Substitutions in a nanobody against a Mumia nuclear transport factor 2 family protein

The starting design is a 114-residue nanobody (VHH) set against a nuclear transport factor 2 family protein from Mumia. All structures and outcomes here are computed rather than measured, so real binding may differ.

The target, possibly one domain of the full protein: MTQSTATSYDTLLSDYLAFWNETDADLRATIAERTFAPGVTYVDPQAEVSGREALSELVGAVHQQLPGARFSPGDLVDGHHDVLRFTWNLGPEGAPDTIVGADVALLTPEGRMSHIVGFIDRAPRA

The starting nanobody: QVQLVETGGGLVQPGGSLRLSCTASGFTIKFLNATWYRQAPGKQRELVAVIRSKDGSTNYTDSVRGRFTISRDNTKNMVYLQMNSLKPEDTAVYYCNVGFQLSWGQGTQVTVSS

Backbone model:
Amino acid sequence: MTQSTATSYDTLLSDYLAFWNETDADLRATIAERTFAPGVTYVDPQAEVSGREALSELVGAVHQQLPGARFSPGDLVDGHHDVLRFTWNLGPEGAPDTIVGADVALLTPEGRMSHIVGFIDRAPRA
Amino acid sequence: QVQLVETGGGLVQPGGSLRLSCTASGFTIKFLNATWYRQAPGKQRELVAVIRSKDGSTNYTDSVRGRFTISRDNTKNMVYLQMNSLKPEDTAVYYCNVGFQLSWGQGTQVTVSS
């Protein structure tokens, strides 16, 4: 495992999940400034956005759709060079792993996420 | 309350047209992809059409390409499916999906019959 010179992978994941869990748009914007490159790109099966503001608005829409749900870290955090991959859970207090996913993030030299690609590994089936 | 409600189904003769609507309440659809699915009796649910939030690009399953058009109106928080040249094999319950749906709604029944 290769450590970055500025920020640990665990700290990056913590900031990323704090961003996704913050329902206050002003506080979420503050977290975004330390976490993402200004031109960050984000794609998952349900959405594709660019820029800190659009990503913050997407997070707001997800909280509207899934009120009370929270993101939590999964079992994997791994990285090398300027690449970070990790797993996460999303769900309400009684079922925190209702949705399970994995993301890969590319990092800038300053340790901010510049490109994020997400996958859903498990979700409730209708 | 978070809801997706499908409407606009009905009984129509072969060659006819219907327009389905999906009304979202309690969340904004602006940044989310939208998909129509259908399920015929005794069949698995199948994807019909998708419209992406990024650029409004669309894709269709082969059996409906050229006959169905998916569209969205983000200001009204709605997704539509225009179905033209309907065939008996289009008979199904049609379901809308937008973003992270944990369960299916009731859907809207489309029946194409003489």

Numbering is sequential along each chain and follows no antibody scheme. In the binder's CDR1 loop, Phe27 rests against target Gln64 and Gln65, Phe31 covers target Val49, Glu57 and Leu58, and Asn33 hydrogen-bonds to the target backbone at Pro45 and Gln46. Lys54 in CDR2 forms a salt bridge with target Glu48. In CDR3, Phe100 sits among target Gln46, Val62, Leu66 and Ile120, while Leu102 meets target Leu66 and Pro124. Each trial changes the binder and is compared with the baseline, the best design so far.

Trial 1. What happens on changing Val98 to Phe in CDR3? Result: The substitution is predicted to diminish binding. Val98 hydrogen-bonds through its backbone to target Gln65, whereas the Phe variant cannot be placed reliably on the target. The larger ring may disturb the base of the loop. The starting design remains the baseline.

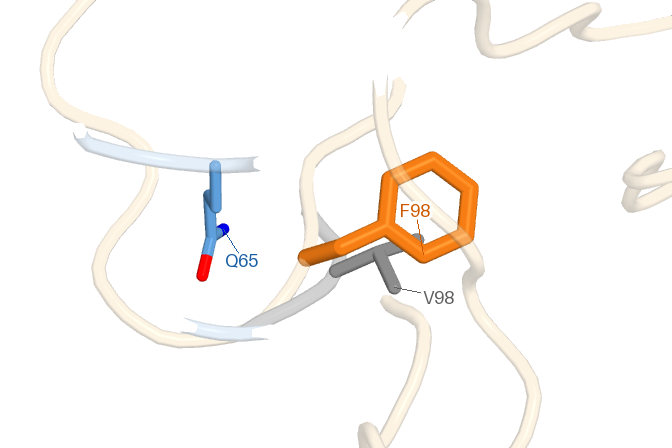
Binder Val98 to Phe beside target Gln65, with the old side chain in gray, the new one in orange and the target in blue. Throughout, dashed lines are the polar contacts of just the one model drawn; the text goes by what most predictions agree on, which may be fewer bonds.

Trial 2. How does the design respond to Lys54 to Arg in CDR2 with Leu102 to Arg in CDR3? Result: It is less likely to bind, by the model, and neither is kept. Arg54 retains the salt bridge to target Glu48, and Arg102 still meets target Leu66 and Pro124, so the contacts do not explain the decline. A charge beside those nonpolar residues could be costly, but neither substitution is tested alone.

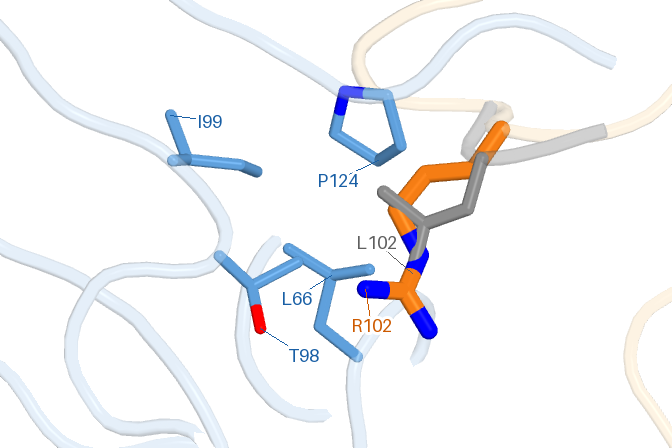
Binder Leu102 to Arg, with target Leu66, Thr98, Ile99 and Pro124.

Trial 3. What follows from Phe27 to Tyr in CDR1 with Val98 to Thr in CDR3? Result: The pair is predicted to destabilize the complex greatly and is dropped. The old residues engage the target helix at Gln64 and Gln65, while the variant has no dependable placement. Both add a hydroxyl to a nonpolar side chain, and either could be responsible.

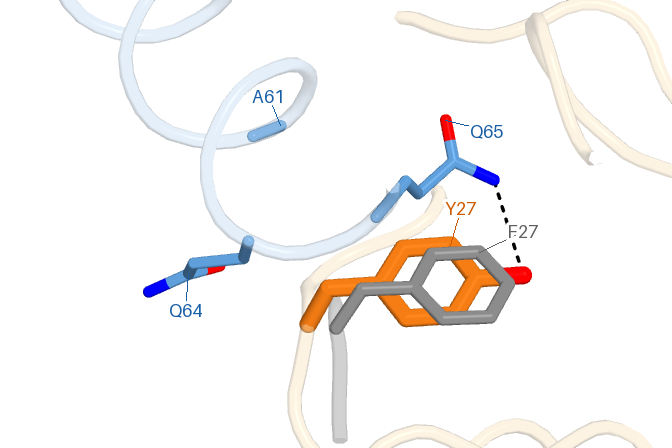
Binder Phe27 to Tyr, with target Ala61, Gln64 and Gln65.

Trial 4. What does Arg52 to Gln do in CDR2? Result: Predicted binding is about the same, and the baseline stands. Neither residue makes lasting contact with the target, which suggests that the positive charge here is dispensable.

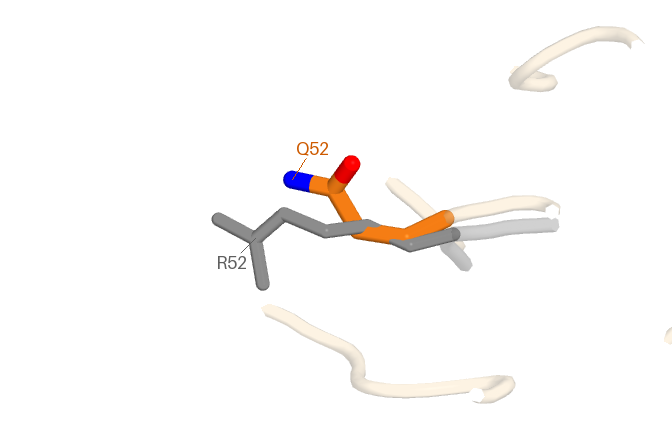
Binder Arg52 to Gln, with no target residue near enough to draw.

Trial 5. How does Phe100 to Tyr fare in CDR3? Result: It is predicted to boost binding and becomes the baseline. Tyr100 keeps the contacts with target Gln46 and Val62 and the backbone hydrogen bond to target Gln65. It trades target Leu66 and Ile120 for Leu58 and Asp44, hydrogen-bonding to the latter. Tyrosine probably suits this partly nonpolar site because it preserves the ring while offering the carboxylate a hydroxyl. Elsewhere, binder Gln101 gains a hydrogen bond to target Gln65, binder Thr28 loses its backbone bond to target Gln64, and binder Phe31 leaves target Leu58.

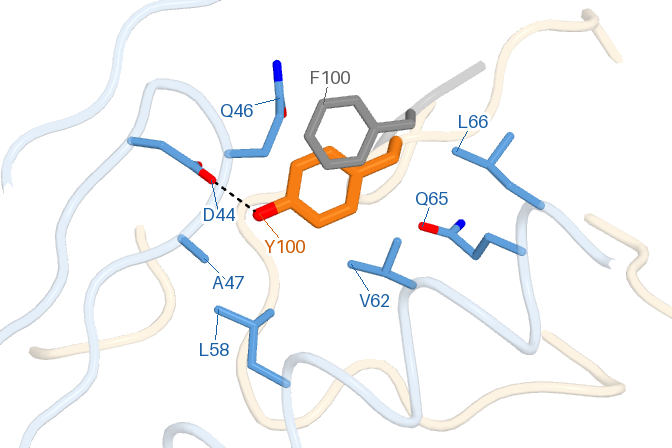
Binder Phe100 to Tyr, with target residues including Asp44, Gln46, Leu58 and Val62.

Trial 6. What comes of Leu32 to Phe in CDR1 with Arg52 to Gln in CDR2? Result: The design is more likely to bind, by the model, and both enter the baseline. Leu32 only grazes the target, whereas Phe32 lies against Leu58, Ala61 and Val62 on the target helix. Gln52 still has no steady partner and made little difference alone in trial 4, so the gain probably comes from the larger ring reaching this hydrophobic patch. Binder Thr28 regains its bond to target Gln64, and binder Leu102 reaches target Thr98. Binder Phe31 returns to target Leu58 while leaving Val49 and Ala54.

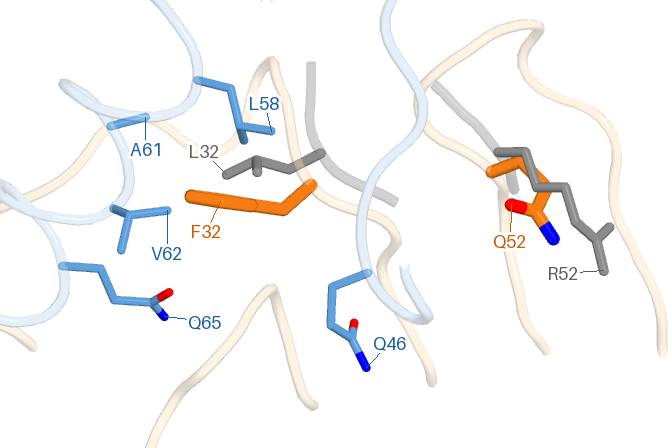
Binder Leu32 to Phe and Arg52 to Gln, with target Gln46, Leu58, Ala61, Val62 and Gln65.

Trial 7. What is the effect of Phe31 to Tyr in CDR1 with Gly99 to Pro in CDR3? Result: Together they are predicted to diminish binding sharply, and both are discarded. Tyr31 adds contact with target Val49 and Ala54 and a hydrogen bond to target Glu57. Where Gly99 only brushes the surface, Pro99 presses on target Gln46 and forms a backbone hydrogen bond to target Gln65. However, binder Thr28 and Val98 lose their backbone bonds to the target, and binder Tyr100 shifts its packing from target Asp44 to Leu66. Rigid proline may distort CDR3, though its effect is not isolated.

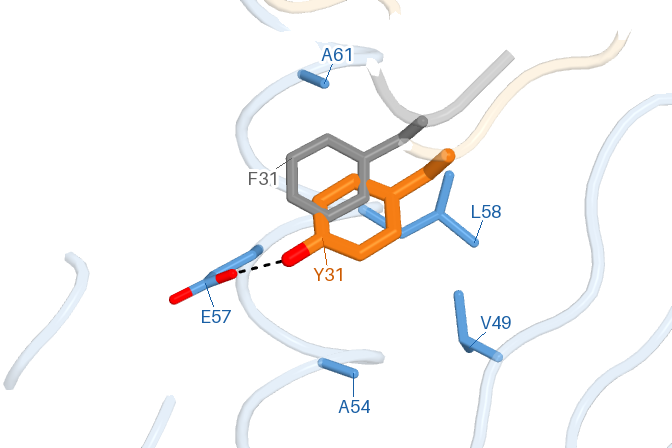
Binder Phe31 to Tyr, with target Val49, Ala54, Glu57, Leu58 and Ala61.

Trial 8. What about Gly99 to Tyr in CDR3? Result: By the model, this design is far less likely to bind, so glycine stays. Gly99 skims target Gln46 and Gln65, and with tyrosine no trustworthy arrangement of the complex emerges. There may be no room for a side chain, or the loop may need a backbone shape that glycine adopts most easily.

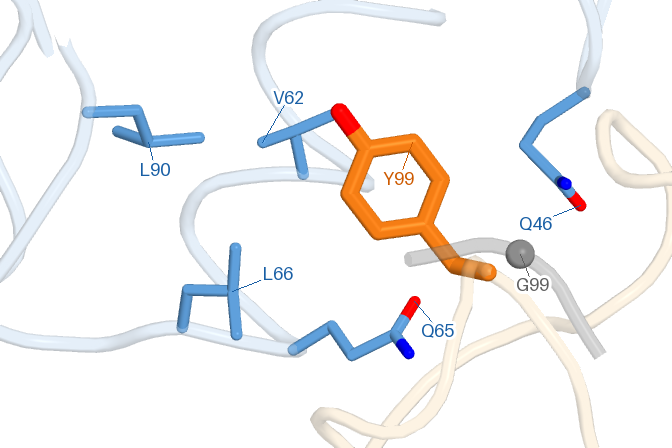
Binder Gly99 to Tyr, with target Gln46, Val62, Gln65, Leu66 and Leu90.

Trial 9. How does Gly99 to Ser compare with the baseline? Result: It is predicted to destabilize the complex severely and is set aside. Serine touches target Gln46 and Gln65 as lightly as glycine does, but binder Thr28 and Val98 lose their backbone bonds to the helix, and binder Tyr100 leaves target Val62. So large a penalty for so small a side chain suggests a very tight fit or a need for glycine's backbone freedom.

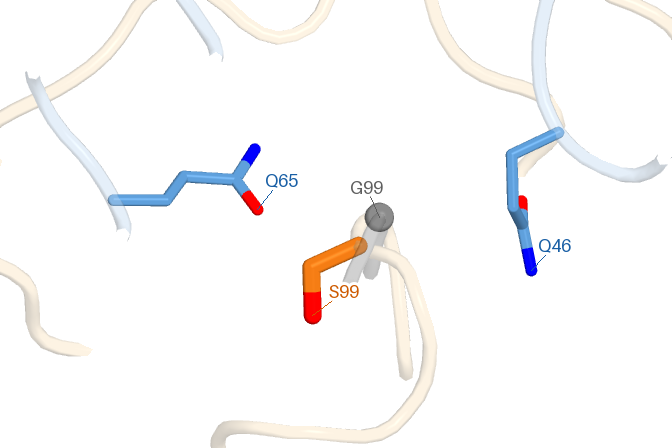
Binder Gly99 to Ser, with target Gln46 and Gln65.

Trial 10. What does Phe27 to Leu do in CDR1? Result: Binding is predicted to diminish greatly, and Phe27 is retained. Leucine still reaches target Gln65 but no longer Gln64. Binder Thr28 also loses its bond to target Gln64, and binder Leu102 parts from target Thr98. The broad, flat ring may be what seats CDR1 against these glutamines.

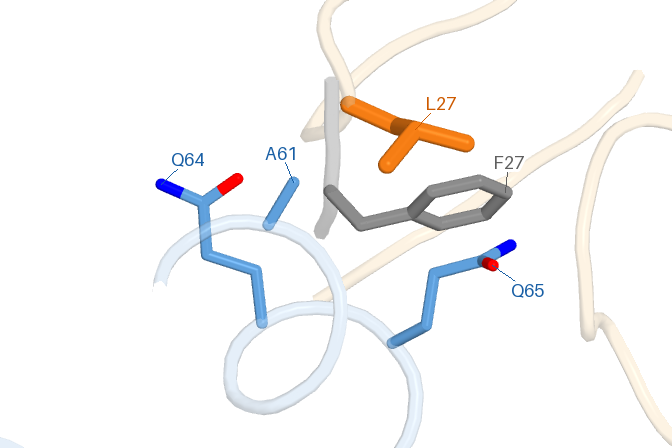
Binder Phe27 to Leu, with target Ala61, Gln64 and Gln65.

Trial 11. What happens with Asn33 to Leu in CDR1? Result: The variant is less likely to bind, by the model, and is not kept. The backbone pairing with target Gln46 survives, but the hydrogen bond to the backbone of target Pro45 is lost, probably because leucine lacks a side-chain amide. Binder Phe27 and Thr28 also leave target Gln64, and binder Phe32 leaves target Val62. Wider contact by binder Phe31 and a new salt bridge from binder Lys30 to target Glu57 apparently do not compensate.

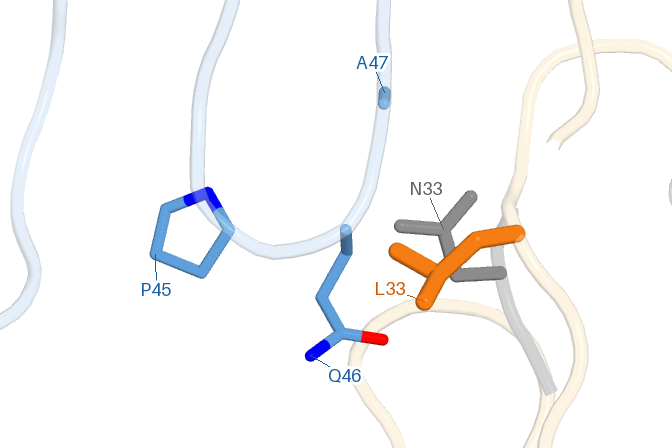
Binder Asn33 to Leu, with target Pro45, Gln46 and Ala47.

Trial 12. How does Ser53 to Met fare in CDR2? Result: The predicted stability of the complex is essentially unchanged, so serine stays. Serine hardly reaches the target, while the longer methionine lies along target Ala47 and Glu48. Binder Phe31 also exchanges target Leu58 for Ala61. The added contact may be too peripheral to matter.

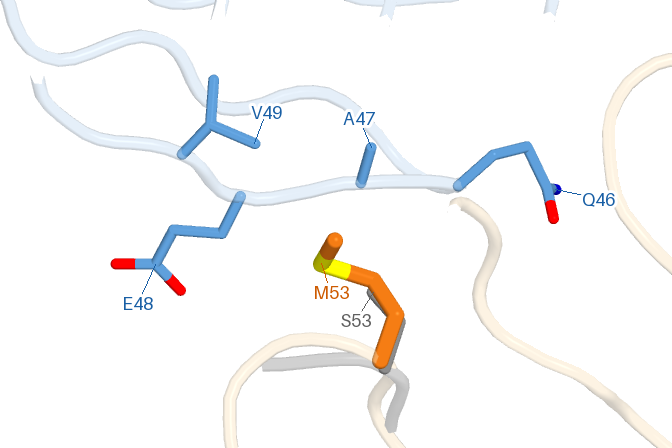
Binder Ser53 to Met, with target Gln46, Ala47, Glu48 and Val49.

Trial 13. And Ser53 to Ala? Result: The design is about as likely to bind, by the model, and the baseline holds. Alanine gives up serine's faint contact with target Gln46, Ala47 and Glu48. Together with trial 12, this suggests that the side chain here contributes little.

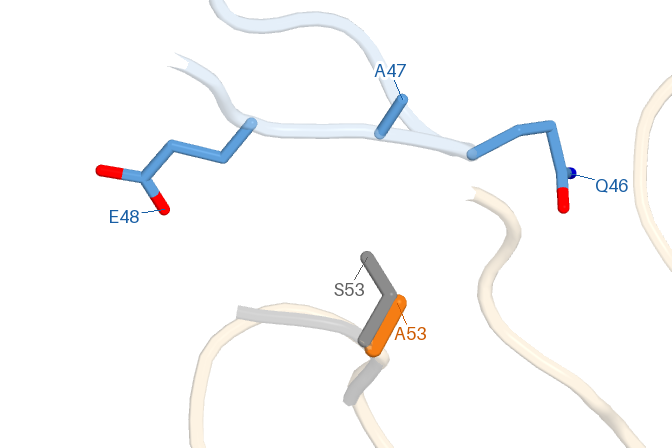
Binder Ser53 to Ala, with target Gln46, Ala47 and Glu48.

Trial 14. What follows from Phe27 to Val in CDR1 with Gly99 to Ile in CDR3? Result: The pair is predicted to destabilize the complex heavily and is dropped. The binder's placement becomes too uncertain to read contacts. Valine removes the ring beside target Gln64 and Gln65, and isoleucine adds branched bulk where even serine is disfavored. Earlier trials make both suspect, but their shares cannot be separated.

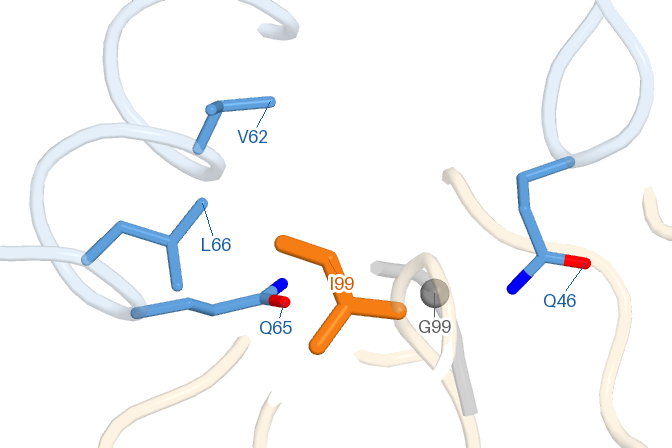
Binder Gly99 to Ile, with target Gln46, Val62, Gln65 and Leu66.

Trial 15. What is the effect of Thr28 to Val in CDR1? Result: Predicted binding stays roughly level, and threonine remains. The similarly shaped valine keeps the hydrogen bond to target Gln64, and binder Phe31 picks up target Ala61. Because that bond uses the binder's backbone, the threonine hydroxyl appears unnecessary.

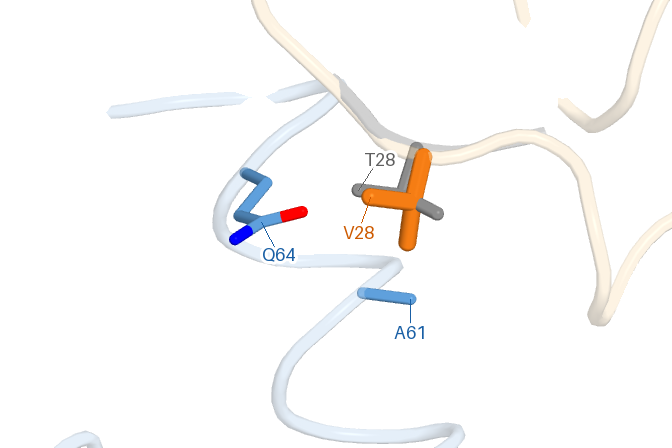
Binder Thr28 to Val, with target Ala61 and Gln64.

Trial 16. What does Phe31 to Leu do in CDR1? Result: It is predicted to stabilize the complex and joins the baseline. Leucine rests against target Glu57 and Leu58 just as phenylalanine does, so the contacts leave the gain unexplained. A smaller hydrophobic side chain may fit more comfortably next to binder Phe32.

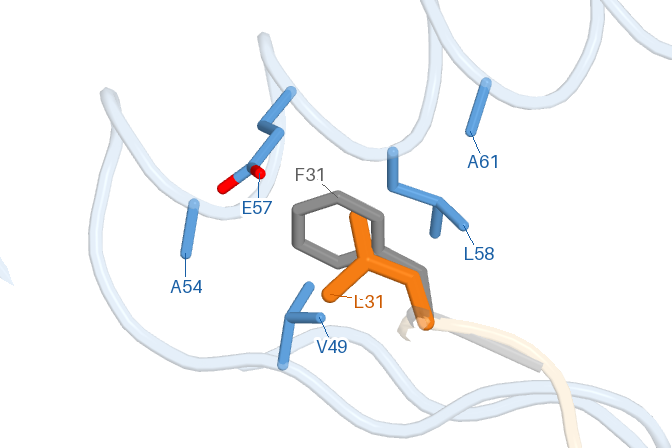
Binder Phe31 to Leu, with target Val49, Ala54, Glu57, Leu58 and Ala61.

The best design overall carries Phe31 to Leu, Leu32 to Phe, Arg52 to Gln and Phe100 to Tyr. By the model, it is far more likely to bind than the starting design, and its interface is predicted with confidence.

The final nanobody: QVQLVETGGGLVQPGGSLRLSCTASGFTIKLFNATWYRQAPGKQRELVAVIQSKDGSTNYTDSVRGRFTISRDNTKNMVYLQMNSLKPEDTAVYYCNVGYQLSWGQGTQVTVSS

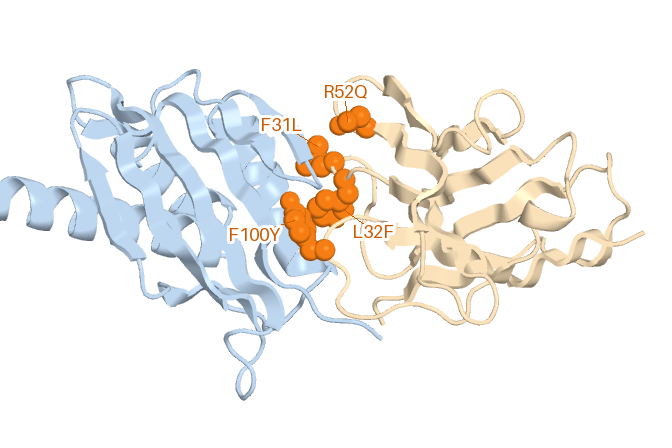
The whole final complex, with the target in pale blue, the binder in pale orange and the side chains that differ from the start as orange spheres.

For this target, the predictions favor a binder whose CDR1 and CDR3 grip both the helix from Glu57 to Gln65 and the segment from Asp44 to Glu48. Along the helix, they favor binder Leu31 against target Glu57 and Leu58, an aromatic Phe32 over target Leu58, Ala61 and Val62, and the Phe27 ring against target Gln64 and Gln65. On the other segment, they favor hydrogen-bond donors: binder Tyr100 for target Asp44 and binder Asn33 for the backbone of target Pro45. The final interface also has backbone bonds from binder Thr28 and Val98 to the helix, nonpolar contact from binder Leu102, and salt bridges from binder Lys30 and Lys54 to target Glu57 and Glu48, respectively.

Binder positions 28, 52 and 53 tolerate the substitutions tried. The predictions argue against replacing binder Gly99, removing the ring at 27, putting a bulky ring at 98 or making 33 nonpolar. Less certainly, they also disfavor a positive charge at 102.